Mutations in a nanobody designed against a diguanylate cyclase

The target was a diguanylate cyclase from Paludibacterium denitrificans.

Target sequence: MCNKAHLLFIDLDGFKPINDQLGHEAGDQALIEVARRLKCTVGKNDFIGRLGGDEFVVILTQTTDHEDALSMARTLISAISIPMHILSAKIPRTLGASIGIVAISPGARNSNHDTDRSRSRNVSSETLG

Starting nanobody, numbered sequentially: QVQLVESGGGVVQPGRSLRLSCAASGSFSIYRVMGWYRQAPGKQRELVASIRVAVDLKNYADSVKGRFTISRDNSKNTMYLQMNSLKPEDTAVYYCYAEYDNDDNLFGFNTEDYWGQGTQVTVSS

This is the structural model for those sequences.
């Protein structure tokens, strides 16, 4: 079985209103909760990063095919969509997410005649959300 | 210094039910994963069921799907395993398991595993 890395680009839906209506402390709390949910959902061999603002990245290292990555992306969207309690907000807030999926197979096209190896990786993409 | 204490094991006839309990010394909200493993004589310890705590995402071994149900009561810091339609193959010591992520970074993992002492489940005629 050949594992492939999959890169998930995660954009939160509904984050800006939290900042605008409840302030940056509330926004920070929301981002911390999203990070906690991502860490709880992915495997401990996976990687999570924040690109800035309301954007996250996840690297799945244990997926075997594209359907594994799709299943994880759907699970992540569902986890992010669980209502969350933010500071003094009277009603729980709900976020959504849009996830782009890029498959990476670092060794799949090793043999080529071009020195620009970083741009010749196998890459495929799909967006969910 | 996490303590996990299992209870509810015993001897039962095939087709019957048991409910295992695992009391945790701290709040469940601090754990990343909680669950149950089992070990039959001469076999390796295997996952039975787990919960990804923050998102309440449950996972089951194929051999127990449809028969076992993992659940929790956060007010009692107790996790449960409802075991229905028990088979002789379910005979094992059952261990409560918790995984704590001790990483101060939001995006890194530094996990520690905690185990209970185990409770015997025996399914025999």
């Amino acid at each position: 079985m050949c594992n492939k890395a999959h890169l998930l680009f995660i954009d939160l839906d509904g984050f800006k209103p939290i900042n605008d209506q409840l302030g940056h402390e509330a926004g920070d709390q929301a981002l911390i909760e999203v990070a906690r949910r991502l860490k709880c959902t992915v495997g401990k061999n996976d990687f999570i990063g924040r690109l800035g603002g309301d954007e996250f990245v996840v690297i799945l290292t244990q997926t075997t095919d594209h359907e594994d990555a799709l299943s994880m992306a759907r699970t992540l969207i569902s986890a992010i969509s669980i209502p969350m309690h933010i500071l003094s907000a009277k009603i729980p807030r709900t976020l959504g997410a849009s996830i782009g999926i890029v498959a990476i197979s670092p060794g799949a096209r090793n043999s080529n005649h071009d020195t620009d190896r970083s741009r010749s990786r196998n890459v495929s993409s799909e967006t969910l959300g | 210094q996490v303590q996990l204490v299992e209870s509810g094991g015993g001897v039962v006839q095939p087709g019957r039910s048991l409910r295992l309990s695992c009391a945790a010394s701290g709040s469940f909200s601090i754990y990343r994963v909680m669950g149950w493993y089992r070990q039959a004589p001469g076999k390796q310890r295997e996952l039975v069921a787990s919960i990804r705590v923050a998102v309440d995402l449950k996972n089951y071994a194929d051999s127990v799907k449809g028969r076992f149900t993992i659940s929790r009561d956060n007010s009692k810091n107790t996790m449960y395993l409802q075991m229905n339609s028990l088979k002789p193959e379910d005979t094992a010591v059952y261990y409560c398991y918790a995984e704590y992520d001790n990483d101060d970074n939001l995006f890194g993992f530094n996990t520690e595993d905690y185990w209970g002492q185990g409770t015997q489940v025996t399914v025999s005629s």

All structures and binding effects were computed from modelled interfaces, and none was measured.

The first mutant, L106W with F107L in CDR3, was predicted to be advantageous. L106 had only grazed target A35 and K39, whereas tryptophan lay against L31, I32, A35, R50 and F56. L107 kept the phenylalanine's contacts with target I48, G49 and R50 and added A35 and F56. Fuller coverage of this largely hydrophobic patch probably outweighed a lost hydrogen bond between binder N105 and target K39. This mutant became the baseline.

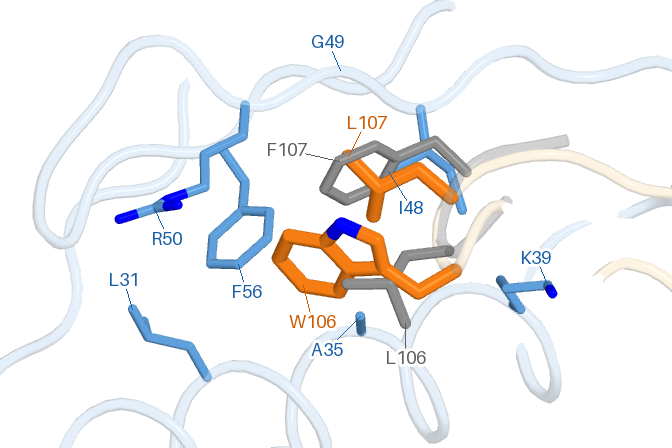
L106W and F107L near target L31, A35, I48, R50 and F56, with old side chains gray, new ones orange and the target blue. Dashes in these pictures mark polar contacts in a single prediction; the text follows the consensus of the predictions, so the two can differ.

With W106N, L107S and F109V, the modelled interaction got weaker, and the baseline stood. N106 merely brushed target K39, and S107 traded its packing for a backbone hydrogen bond to I48. V109 kept only K44, whereas phenylalanine had also reached K39, V42 and I48. Smaller, mostly polar side chains apparently left too much nonpolar surface uncovered.

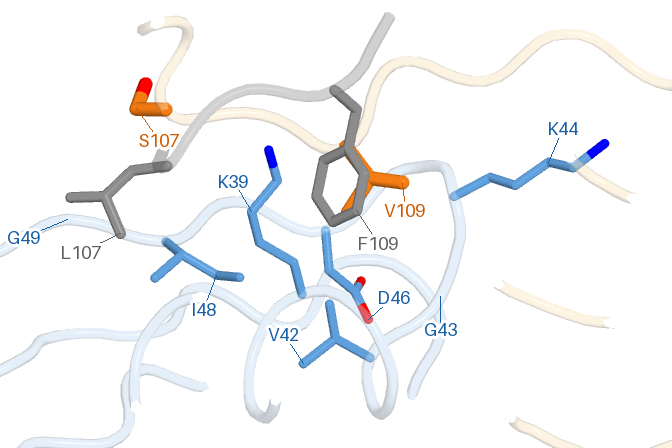
F109V and L107S near target K39, V42, K44 and I48.

Combining V55W in CDR2 with D101G and F109M in CDR3 was predicted to be severely damaging and was rejected. No reliable binding geometry emerged, so the cause was uncertain. Glycine could not maintain the salt bridge from D101 to target K39, and tryptophan may have been too large where V55 had met target R37, A79 and I82.

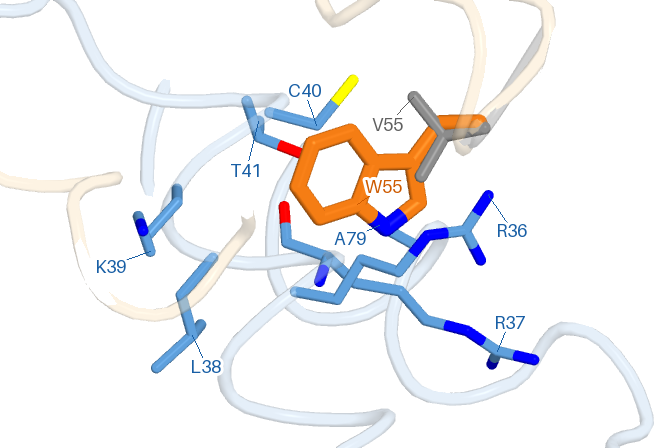
V55W superimposed on the baseline pose, near target R37, C40 and A79.

The CDR3 mutations D103S, F109I and T111V were expected to enhance affinity and formed the next baseline. S103 gave up a marginal contact with target K39, I109 retained K39 and K44, and V111 rested against K44 as threonine had. Valine may have better suited that lysine's aliphatic stem. However, binder E99 lost its salt bridge to K44, and the contacts did not clearly explain the gain.

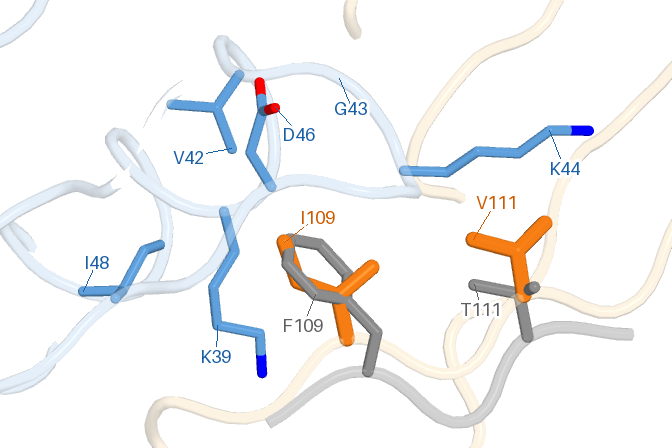
F109I and T111V near target K39, V42, K44 and I48.

A large loss of affinity was predicted for V55T, D101N and L107V, which were discarded. The complex could not be modelled with confidence. Asparagine removed the charge paired with target K39, threonine added polarity near A79 and I82, and valine shortened the side chain facing I48 and F56. Any of these could have contributed.

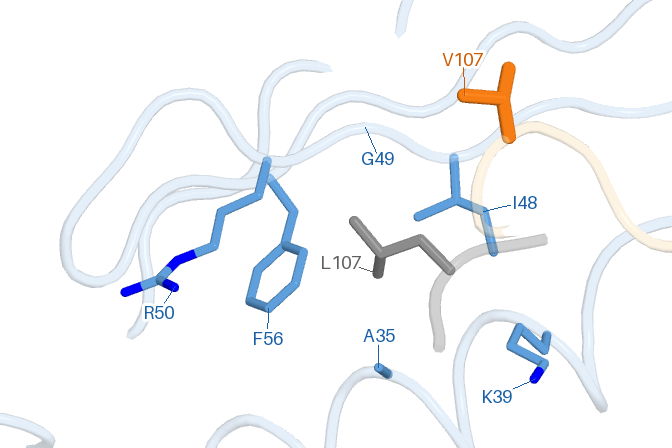
L107V superimposed on the baseline pose, near target I48, G49, R50 and F56.

R52Y, G108F and D113S were also predicted to be severely damaging, leaving the baseline unchanged. Again, no dependable pose was found. In CDR2, R52 had hydrogen-bonded to the backbone of target C40 and lain against C40 and T41, an arrangement a rigid ring might not reproduce. In CDR3, the backbone of G108 had bonded to target K39, while D113 had only skimmed K44.

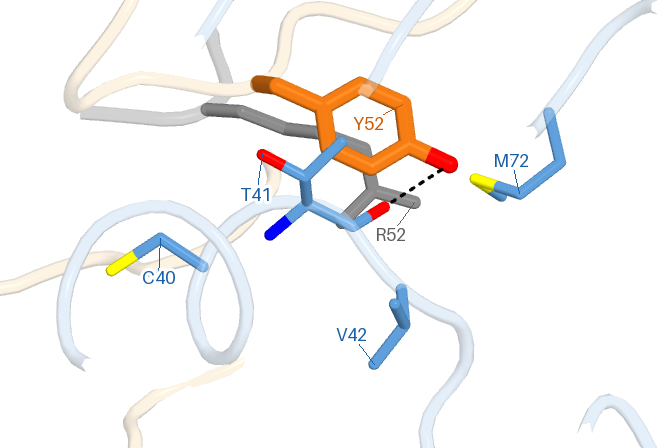
R52Y near target C40, T41 and V42.

The modelled interaction got stronger with Y31L in CDR1 and A54L in CDR2, and both were carried forward. L31 made slight contact with target C40, where tyrosine had made no lasting contact. A54 had touched target R36 and C40, while the longer leucine reached R37, C40, A79 and I82. This wider nonpolar contact across two helices was a plausible source of the gain, although the salt bridge from binder E99 to K44 and the hydrogen bond from N105 to K39 also returned.

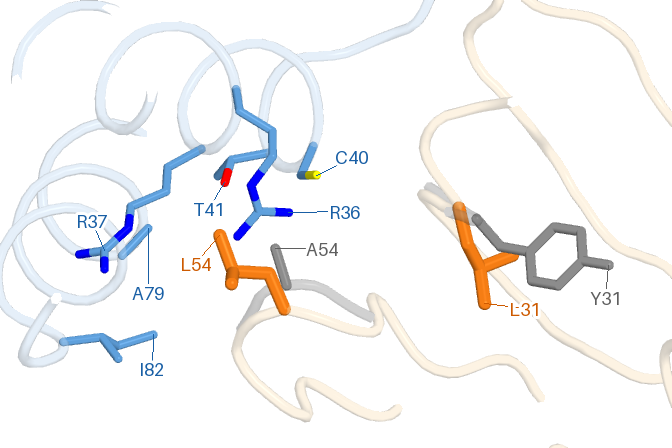
A54L and Y31L near target R37, C40, A79 and I82, with the earlier binder superimposed on the mutant's pose.

W106P, L107F and I109P were expected to reduce affinity sharply and were not kept. P106 retained only target A35 from the tryptophan's patch, F107 lost I48 and G49, and P109 lost K44 and I48. Besides covering less surface, the prolines may have distorted CDR3.

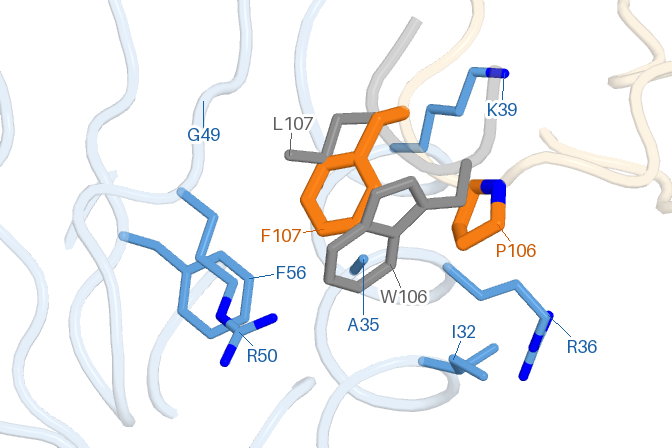
L107F and W106P near target I32, A35, R50 and F56.

M34V in CDR1 with G108I was predicted to be tolerated, without displacing the baseline. Neither residue at binder position 34 engaged the target consistently. I108 preserved the hydrogen bond to target K39, which used the binder's backbone and evidently did not require glycine.

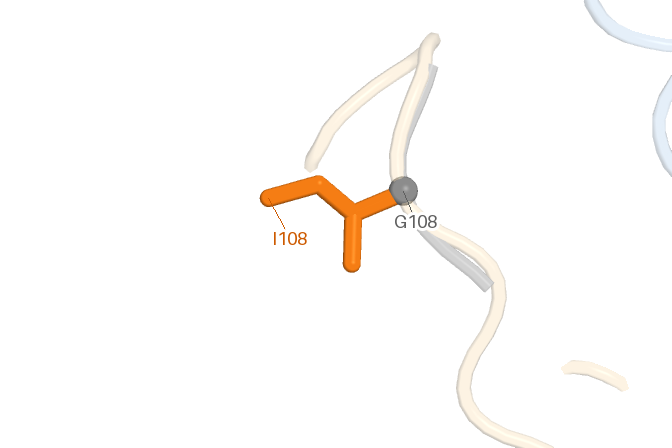
G108I, with no target residue close enough to be drawn.

Pairing G108I with V33L in CDR1 likewise left predicted affinity about the same, and the baseline remained. Binder position 33 had no stable target contact before or after, and the backbone bond from 108 to target K39 again survived.

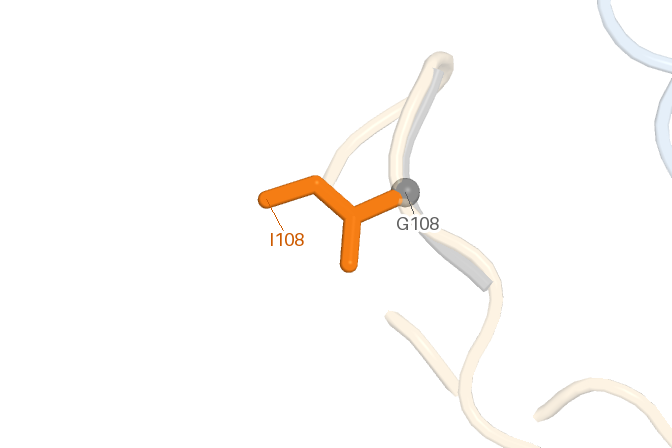
G108I in the V33L mutant, with no target residue near enough to show.

The modelled interaction became much weaker with D101T and L107I, so both were dropped. T101 replaced the salt bridge to target K39 with a glancing contact. I107 formed a backbone hydrogen bond with target I48 but lost the leucine's packing against I48, G49, R50 and F56. Both charge pairing and side-chain shape may have mattered.

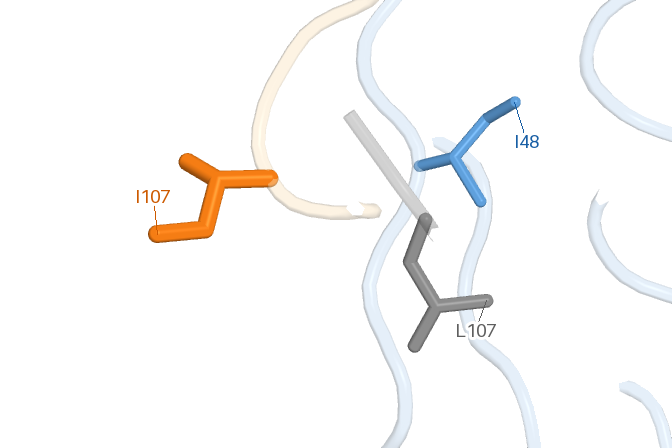
L107I near target I48, with the earlier binder superimposed on the mutant's pose.

R52L with L107W was predicted to be damaging and was set aside. L52 still touched target T41, but its hydrocarbon side chain could not donate the arginine's hydrogen bonds to the C40 and T41 backbone. W107 made only faint contact with target I48, suggesting that it did not fit the space leucine had filled.

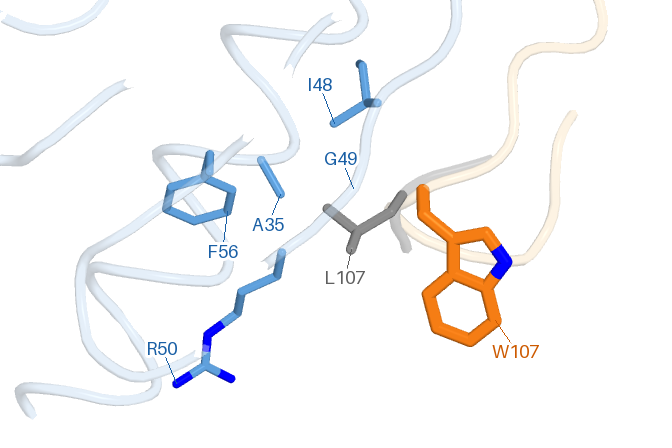
L107W near target A35, I48, R50 and F56.

Little change in affinity was expected from L54I and Y97K, and the baseline was retained. I54 kept target R37, C40 and A79 but lost I82. In CDR3, K97 put a positive charge near target K44, which tyrosine had scarcely touched. Neither apparent drawback produced a clear net penalty.

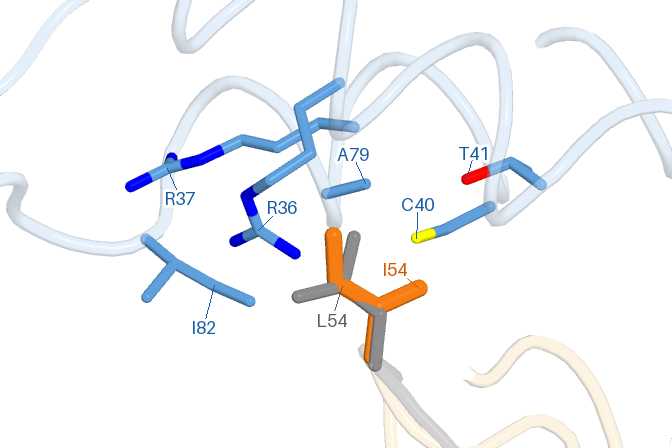
L54I near target R37, C40, A79 and I82.

S103D and V111W were predicted to be strongly damaging and were rejected. Binder position 103 remained at the edge of target K39. W111 added K39 to the valine's contact with K44, but binder R52 lost its C40 hydrogen bond and T41 packing. Since earlier baselines had carried D103, the tryptophan was the likelier cause, perhaps by shifting the binder.

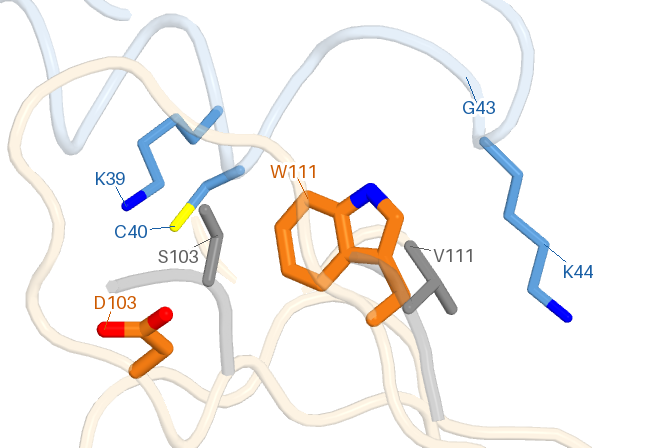
V111W and S103D near target K39, G43 and K44.

For G108W with I109T, the modelled interaction weakened greatly, and the baseline stayed. W108 lacked the backbone bond to target K39, and T109 exchanged packing on K44 and I48 for a hydrogen bond to the D46 backbone. Binder L107 also lost target G49 and F56, suggesting a wider disturbance of the loop.

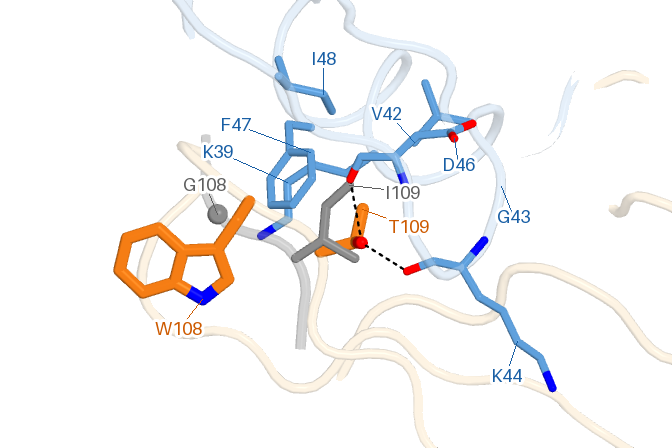
I109T and G108W near target K39, K44, D46 and I48.

D56G, W106P and G108I were expected to reduce affinity and were not adopted. Position 56 in CDR2 had no persistent target contact in either form, and I108 kept its bond to target K39. P106 only brushed A35 and K39. Because G108I had been tolerated twice, losing the tryptophan's packing was the most plausible explanation.

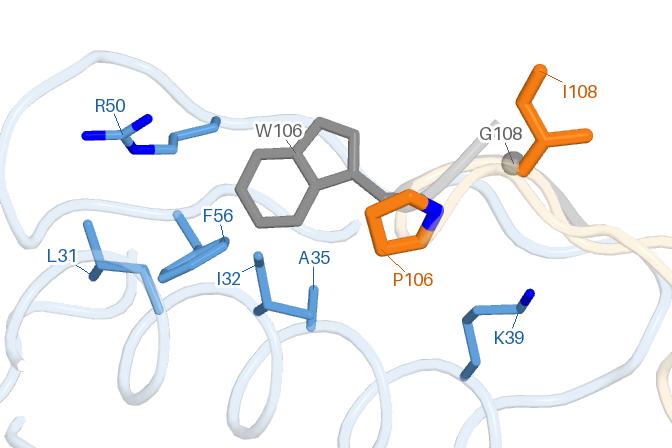
W106P and G108I near target L31, I32, A35, R50 and F56.

The best design was therefore the last baseline, carrying Y31L, A54L, D103S, L106W, F107L, F109I and T111V. It had a confidently modelled interface and was predicted to bind far better than the starting nanobody.

Final sequence: QVQLVESGGGVVQPGRSLRLSCAASGSFSILRVMGWYRQAPGKQRELVASIRVLVDLKNYADSVKGRFTISRDNSKNTMYLQMNSLKPEDTAVYYCYAEYDNSDNWLGINVEDYWGQGTQVTVSS

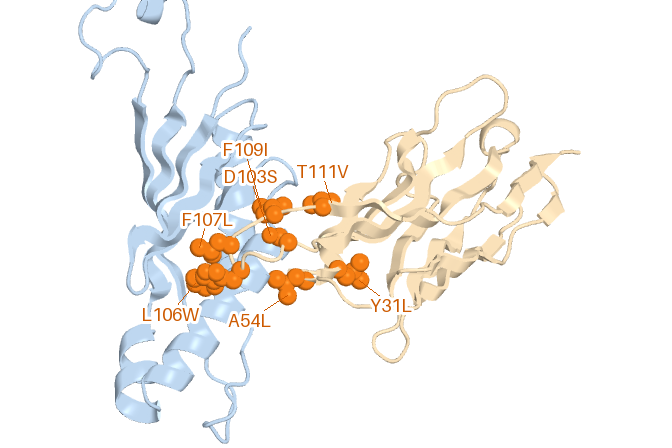
The final complex, with the target pale blue, the binder pale orange and side chains differing from the start as orange spheres.

Overall, the predictions favored nonpolar coverage of two target surfaces: binder W106 and L107 on the patch around L31, I32, A35, I48 and F56, and leucine or isoleucine at 54, beside V55, on the helices bearing R37, C40 and A79. Around target K44, they favored moderately sized hydrophobic residues, I109 and V111, with acidic partners at 99 and 113. Binder R32 and R52 supplied hydrogen bonds to the target backbone from K39 to V42, and D101 paired with the charge of K39.

Every mutant that replaced binder D101, R52, W106 or L107 was predicted to bind more weakly, although each carried other mutations. With the same caveat, the predictions argued against prolines at 106 and 109, a polar residue at 109, and bulky aromatics at 55, 108 and 111.